Researcher: The target is a bacterial nucleotidyltransferase domain-containing protein: MAADLKTISETIKNYANDVRHVMPVDKVILFGSYAKGTATEQSDIDICFFLQSFLGKRRVDILYELLELTHKYKGVYFEPTVFPTEEIERGNPFVQEILRTGIEL

The starting binder is a nanobody, numbered sequentially along its chain: QVKLEESGGGSVQTGGSLRLTCAASGRTSSILIMGWFRQAPGKEREFVSGINIVLEITGYADSVKGRFTISRDNAKNTVDLQMNSLKPEDTAIYYCAAGDEGGNFRLEERFSYWGQGTQVTVSS

The predicted pose of the binder on its target:
Amino acid sequence: MAADLKTISETIKNYANDVRHVMPVDKVILFGSYAKGTATEQSDIDICFFLQSFLGKRRVDILYELLELTHKYKGVYFEPTVFPTEEIERGNPFVQEILRTGIEL
Amino acid sequence: QVKLEESGGGSVQTGGSLRLTCAASGRTSSILIMGWFRQAPGKEREFVSGINIVLEITGYADSVKGRFTISRDNAKNTVDLQMNSLKPEDTAIYYCAAGDEGGNFRLEERFSYWGQGTQVTVSS
């Protein structure tokens, strides 16, 4: 099923807002094929959350919660990832590529 | 190649408004991001506002959020910056920029094409 780009953009913003309401989000970055303009109907929506705190939870538990929030969005395939905000200042190559190529929401 | 031409700069008093327009010509179909940067005397050029052309996602520097609005007219190949509630601190040369690599439009290095700039002066 194809949706126009305006609908996909609204869906991305809505998902990001859902997460902001339940977690201490500092920054949200859309990356991957949607950010680069190369996405197809089969492409996952790659989105990265930077949290001020994991509030004592493990990263995998946070990821599970992020995935649970995607279930109400039919016809799209979110692929969320998450890091603590301090990771922005570290030399993690994956994070630096996300920051270099992504679109902040 | 892509050419960018800014217009709409000028002088206004504090609290005033200006609308900047950037007209893109040439191979504009390759453009994925556009944005506005500014440079005040003696300072480094800084990000003001940007837009992803495909998804129409916009972003703003904190210092202008709520006062400036970026918009695009695809039919005219233009990007506008509406600047309201102007302050003397907004005085700068404003540059339009475009990039054919997508991604982070807050970073100058993502932009391959630049206009010559237009002066905005805000008096007290």

Which site are we discussing?

Modeller: On the target, it includes helical residues Leu5, Ser9, Lys13, Tyr34 to Lys36 and Leu99 to Thr101, strand residue Leu30, and a loop from Gly102 to Leu105. Every structure and binding effect here is computed, not measured. The starting nanobody cannot be placed on the target with confidence.

Researcher: Is Leu32→Asp with Arg110→Tyr a gain or a loss for binding, in your view?

Modeller: A predicted loss. These replacements put a negative charge in CDR1 and remove a positive one from CDR3. Neither design has a reliable pose, so contacts cannot explain the result. The starting design stays.

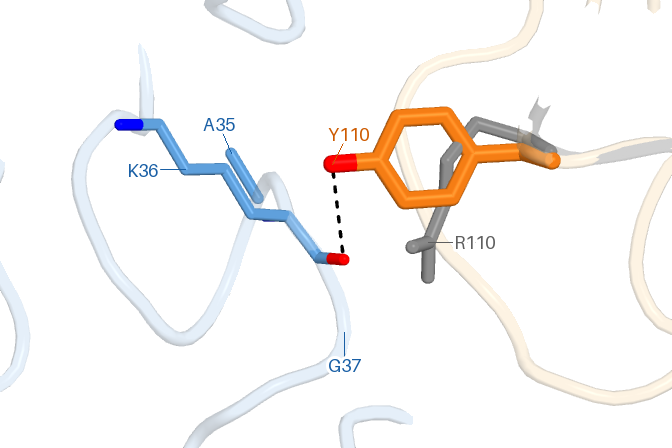
Arg110→Tyr near target Ala35, Lys36 and Gly37, with the old binder laid onto the new pose, the old side chain gray, the new one orange and target residues blue. Dashes in these pictures mark polar contacts in a single prediction; the text counts only contacts that most of the models share.

Researcher: Tell me plainly whether Gly99→Ser with Phe111→Leu helps or harms binding.

Modeller: It helps, by prediction. The nanobody now has a credible pose, though neither CDR3 residue keeps in contact with the target. Serine restricts the backbone more than glycine, and leucine is smaller than phenylalanine, so the pair may act through the loop's shape. Their effects cannot be separated, and both enter the best design so far.

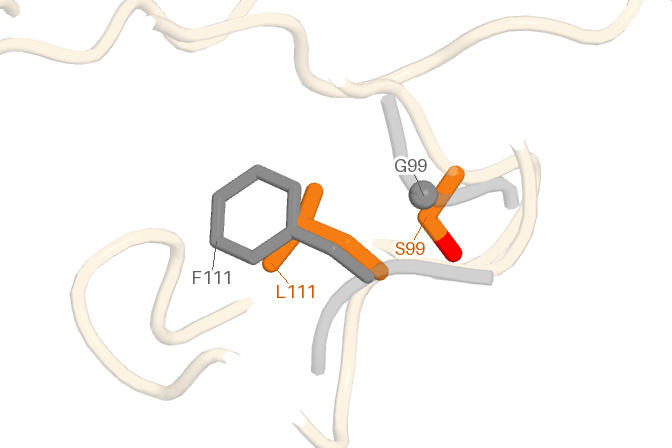
Gly99→Ser and Phe111→Leu, with no target residue close enough to draw.

Researcher: Should I expect Gly102→Val to boost binding?

Modeller: No, expect a steep decline. The binder's Gly102, in CDR3, only grazes target Ala35 and Lys36, yet with valine the pose becomes uncertain. The loop may need glycine's flexibility, or lack room for a branched side chain. Glycine stays.

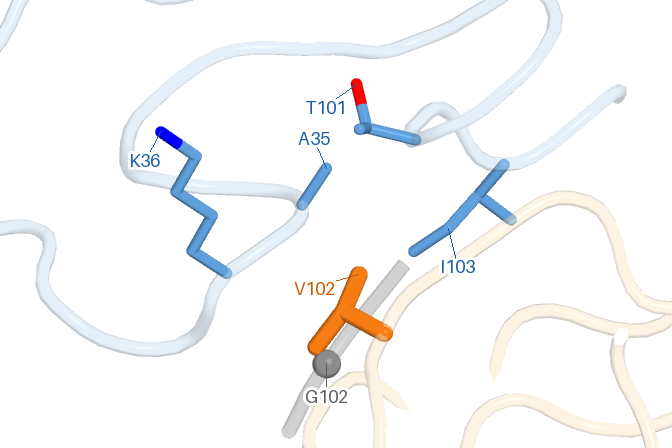
Gly102→Val with target Ala35, Lys36, Thr101 and Ile103.

Researcher: Would you call Asn52→Ile a gain or a loss?

Modeller: A loss, in the model. Both side chains at this CDR2 position rest against target Ile103, but the pose shifts. Binder Leu32 now meets target Lys36, binder Ile33 meets target Ile103, and binder Ile57 leaves that residue for target Ser9. Meanwhile, binder Leu55 stops packing against Ser9, and binder Gly103 loses its backbone hydrogen bond to target Ala35. The bulkier isoleucine seems to push the nanobody into a poorer fit, and it is dropped.

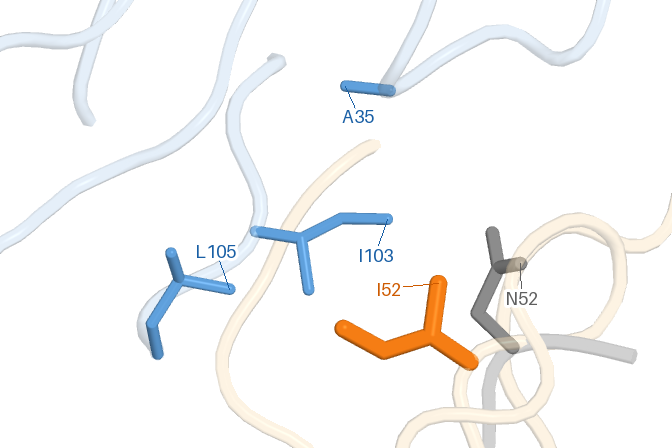
Asn52→Ile with target Ala35, Ile103 and Leu105.

Researcher: Does Leu55→Val help or harm?

Modeller: It harms predicted binding badly. Leu55, in CDR2, lies against target Ser9 and hydrogen-bonds to it through the backbone. With valine, no dependable pose remains. Valine is also hydrophobic, but it is shorter and branches closer to the backbone, so reach and shape probably matter beside this helix. Leucine is kept.

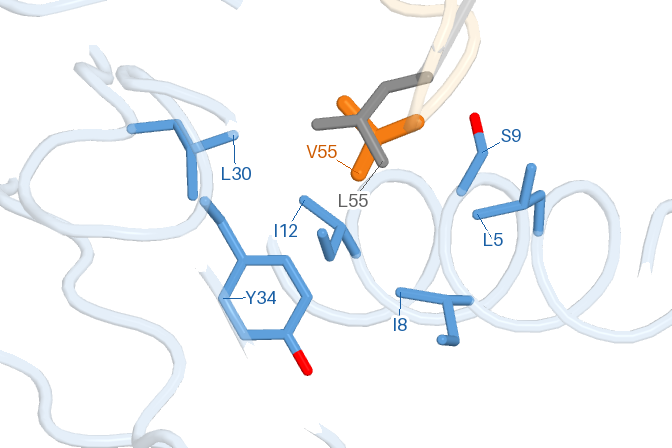
Leu55→Val with target Leu5, Ile8, Ser9, Ile12, Leu30 and Tyr34.

Researcher: Is Asn104→Tyr likely to boost binding?

Modeller: No, expect a large drop. Asn104, in CDR3, hydrogen-bonds to the backbone of target Leu99, nestles against target Arg100 and Thr101, and pairs backbone to backbone with target Thr101 and Gly102. The tyrosine variant cannot be placed reliably. A small amide suits the exposed backbone at a helix end, where an aromatic ring probably cannot fit. Asparagine stays.

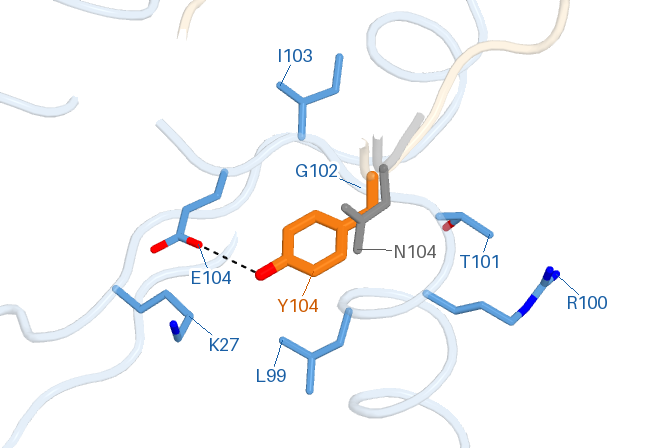
Asn104→Tyr with target Lys27 and Leu99 through Glu104.

Researcher: Is Val54→Ala a gain or a loss, in your view?

Modeller: A predicted gain. Valine at this CDR2 position presses against target Leu5, whereas alanine only brushes it. Less contact can be better, perhaps because a smaller side chain lets the neighbouring residues settle more comfortably. Ala54 joins the best design so far.

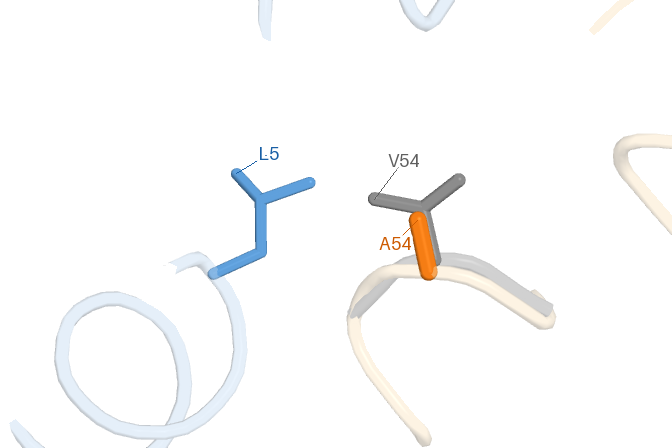
Val54→Ala with target Leu5.

Researcher: Tell me whether Glu56→Tyr with Gly103→Tyr helps or harms.

Modeller: It greatly harms modelled binding. Glu56, in CDR2, lightly touches target Lys6 and Lys13, while Gly103, in CDR3, shares a backbone hydrogen bond with target Ala35. With the tyrosines, there is no convincing pose. Losing an acid near lysines or crowding that bond could each be responsible, but this round cannot say which. Neither replacement is kept.

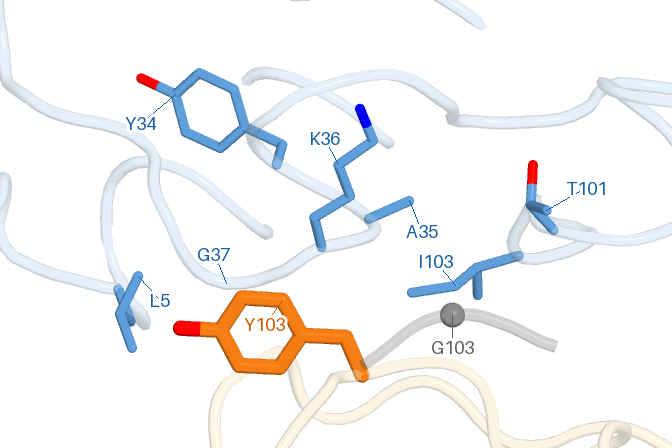
Gly103→Tyr with target residues including Tyr34, Ala35, Lys36, Thr101 and Ile103.

Researcher: Should I expect a boost from Gly103→Lys alone?

Modeller: No, expect a sharp decline. The pose that joins the binder's backbone to target Ala35 is no longer predicted with confidence. Even a flexible side chain fares badly, which suggests that this close approach depends on glycine's size or backbone freedom. Gly103 remains.

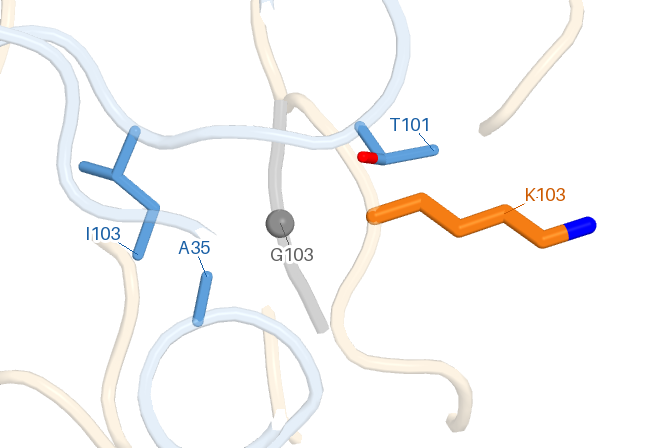
Gly103→Lys, with the variant laid onto the earlier design's pose, beside target Ala35, Thr101 and Ile103.

Researcher: Does Asn52→Ala come out as a gain or a loss?

Modeller: A gain, as computed. Asparagine sits against target Ile103, while alanine hardly reaches it. Elsewhere, binder Phe105 now packs against that isoleucine, and binder Leu55 against target Tyr34. Since isoleucine at position 52 ranks worse, small size seems to matter more than hydrophobicity, perhaps by letting other side chains close in. Ala52 is carried forward.

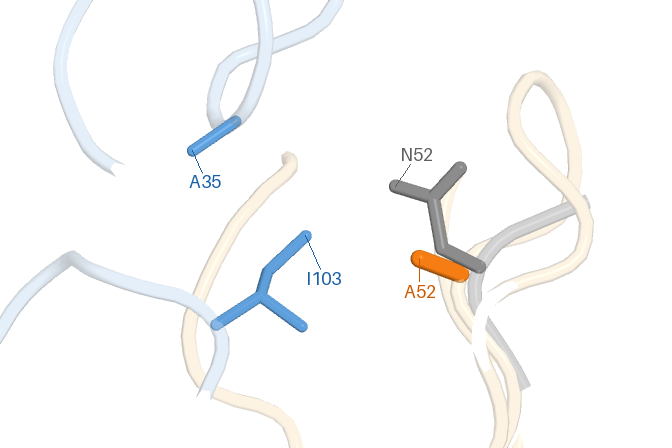
Asn52→Ala with target Ala35 and Ile103.

Researcher: Plainly, does Leu55→Ile with Asn104→Phe help or harm?

Modeller: It is predicted to do severe harm. Binder Leu55 fits against target Leu5, Ser9 and Tyr34, and binder Asn104 bonds to the target backbone at Leu99, Thr101 and Gly102. The variant has no trustworthy pose. Isoleucine moves the branch point and phenylalanine removes the amide, so either could be at fault. Both are dropped.

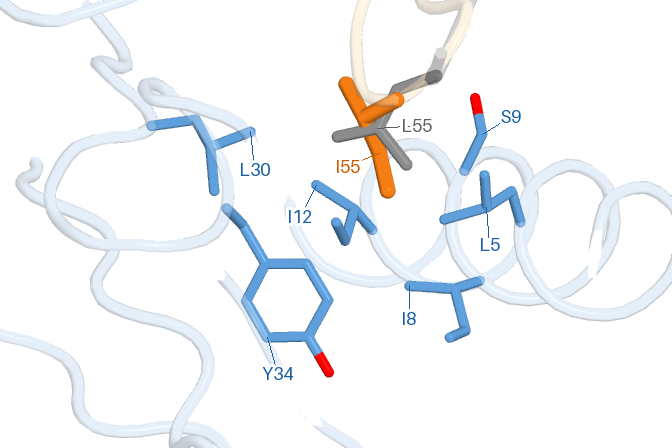
Leu55→Ile with target Leu5, Ile8, Ser9, Ile12, Leu30 and Tyr34.

Researcher: Should Ile57→Leu boost binding?

Modeller: No, expect about the same. Either side chain at this CDR2 position covers target Ile103 and Leu105, and leucine also reaches target Lys13 without evident benefit. This hydrophobic patch appears to accept both shapes. The best design so far keeps Ile57.

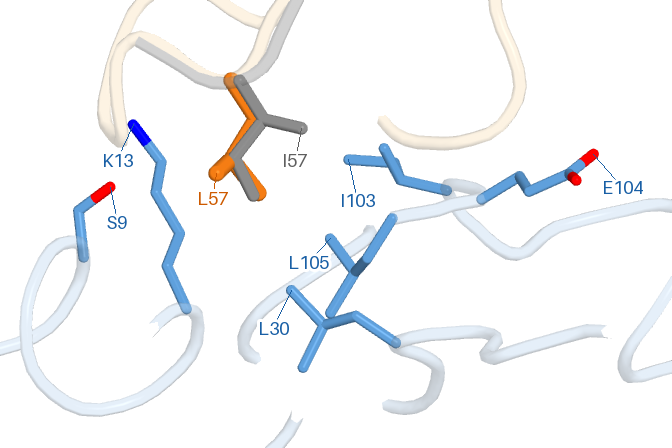
Ile57→Leu with target residues including Lys13, Ile103 and Leu105.

Researcher: Would you judge Arg110→Leu a gain or a loss?

Modeller: A large predicted loss. Arg110, in CDR3, leans on target Thr101 and lies near target Arg100, a like charge. Leucine removes that apparent repulsion and packs against Arg100 instead, so the contacts do not readily explain the result. Arginine's length or polarity may be worth more than the repulsion costs. It stays.

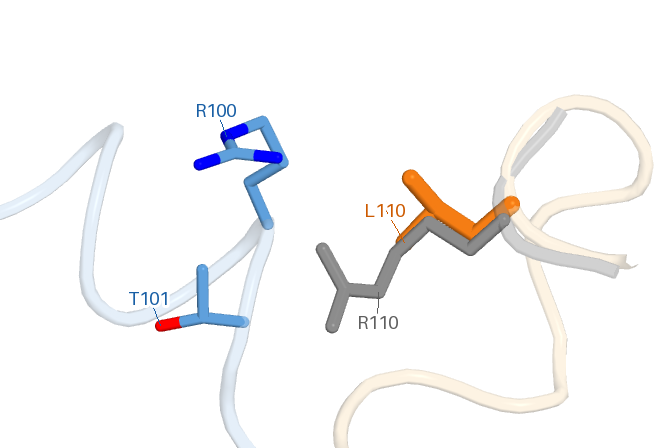
Arg110→Leu with target Arg100 and Thr101.

Researcher: Does Arg106→His with Leu107→Gln help or harm?

Modeller: It harms computed binding greatly. In CDR3, Arg106 forms a salt bridge with target Glu104, whereas the shorter, mostly neutral histidine makes no lasting contact. Binder Leu107 lies along target Arg100, which glutamine only skims, although binder Asn104 gains packing there. Both the lost charge pair and the weaker nonpolar contact may contribute. Neither replacement is retained.

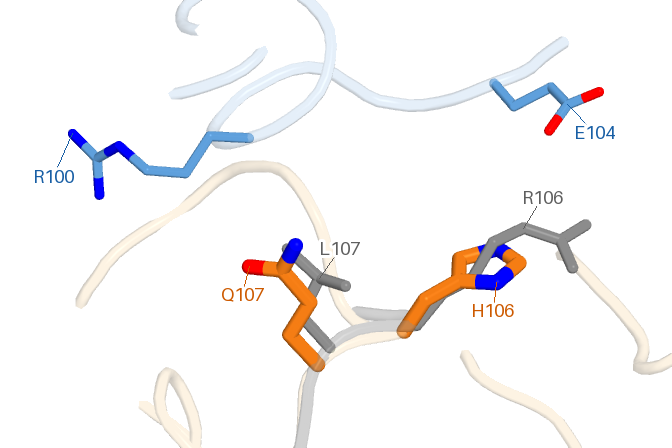
Arg106→His and Leu107→Gln with target Arg100 and Glu104.

Researcher: Can I expect Gly103→Val to boost binding?

Modeller: No, expect a major decline. Glycine allows the backbone hydrogen bond to target Ala35, while valine leaves the binder's placement unresolved. A compact hydrophobic residue fares as lysine does, which points to a need for glycine itself. The best design so far is unchanged.

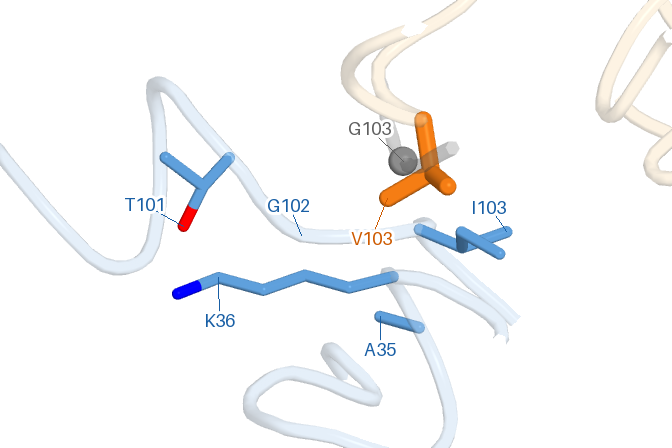
Gly103→Val with target Ala35, Lys36, Thr101, Gly102 and Ile103.

Researcher: Is Gly102→Glu with Arg106→His a gain or a loss?

Modeller: A heavy loss, by prediction. Binder Gly102 sits lightly against target Ala35, Lys36 and Thr101, and binder Arg106 pairs with target Glu104. Glutamate might seem a good partner for that lysine, but no reliable pose emerges. Crowding the loop and removing the salt bridge are both plausible causes. Both original residues stay.

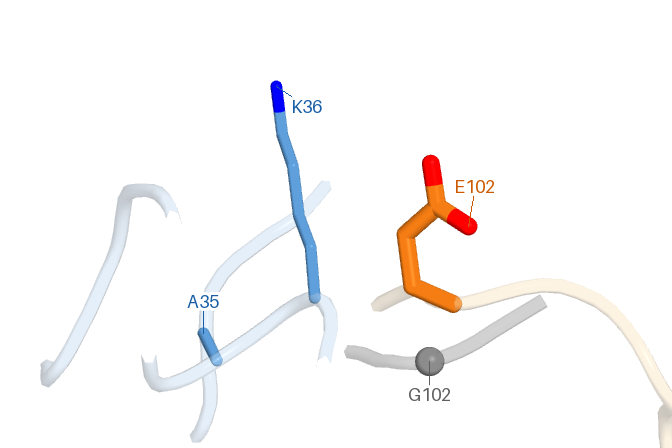
Gly102→Glu with target Ala35 and Lys36.

Researcher: Tell me plainly whether Ala54→Val with Arg110→Ile helps or harms.

Modeller: It harms predicted binding severely. Val54 restores the packing against target Leu5, and Ile110 rests on target Arg100 rather than Thr101. Binder Gly103 switches its backbone bond from target Ala35 to Thr101, while binder Asn104 loses its backbone bond and packing with that threonine. New contacts, from binder Leu32 to target Lys36 and binder Ala52 to target Ile103, apparently do not compensate. The result fits the earlier rounds at both positions, and neither replacement is kept.

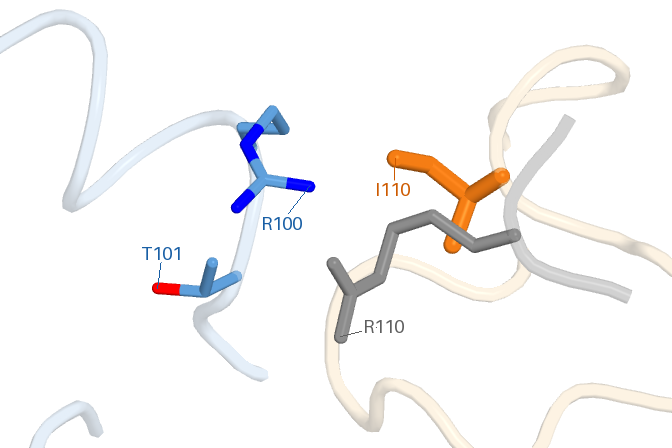
Arg110→Ile with target Arg100 and Thr101.

Researcher: Should I expect Gly102→Asn with Asn104→His to boost binding?

Modeller: No, expect it to fall a long way. Binder Gly102 lies close to target Ala35, Lys36 and Thr101, and binder Asn104 hydrogen-bonds to the target backbone around the helix end. The variant has no well-defined pose. Both new side chains can form hydrogen bonds, so size or geometry may be the trouble, though their effects cannot be separated. Both are dropped.

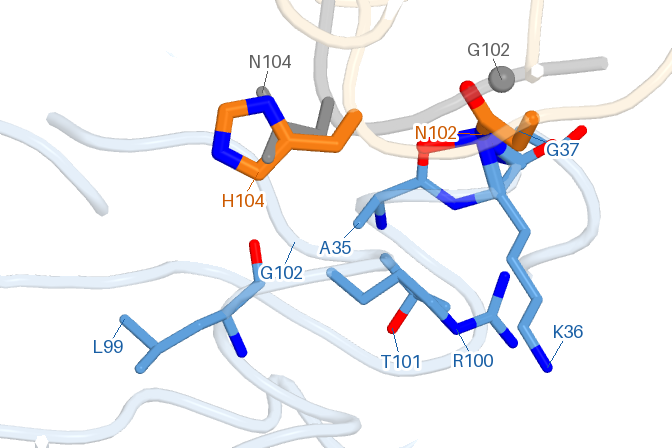
Gly102→Asn and Asn104→His with target Ala35 through Gly37 and Leu99 through Gly102.

Researcher: Which design is best overall?

Modeller: The one carrying Asn52→Ala, Val54→Ala, Gly99→Ser and Phe111→Leu. It is predicted to bind far better than the start, with a confidently modelled interface. Its sequence is: QVKLEESGGGSVQTGGSLRLTCAASGRTSSILIMGWFRQAPGKEREFVSGIAIALEITGYADSVKGRFTISRDNAKNTVDLQMNSLKPEDTAIYYCAASDEGGNFRLEERLSYWGQGTQVTVSS

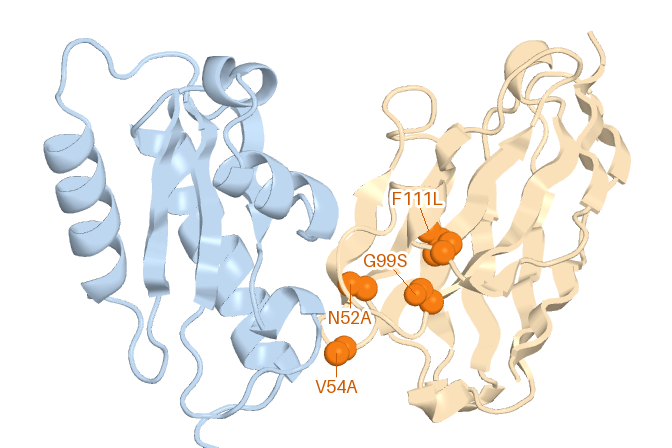
The whole final complex, with the target pale blue, the binder pale orange and side chains that differ from the start as orange spheres.

Researcher: What does this target want from a binder?

Modeller: In CDR2, the predictions favor leucine at 55 against target Leu5, Ser9 and Tyr34, and isoleucine or leucine at 57 over target Ile103 and Leu105. Between them, binder Glu56 makes a backbone hydrogen bond to target Lys13. Positions 52 and 54 do best with the small side chain of alanine.

In CDR3, they favor glycines at 102 and 103 beside target Ala35, and asparagine at 104 for bonding to the target backbone. The best design also sets Phe105 against target Ile103, Arg106 against target Glu104 and Leu107 against target Arg100, though none of these is varied alone. Arginine is preferred at 110, on target Thr101, despite the nearby like charge. Binder Ser99 and Leu111 are favored as a pair, apparently acting indirectly.

The predictions argue against adding side chains at those glycines, putting a ring at 104, shortening Leu55 or making position 110 hydrophobic. They favor a close backbone fit, with hydrophobic side chains only where there is room for them.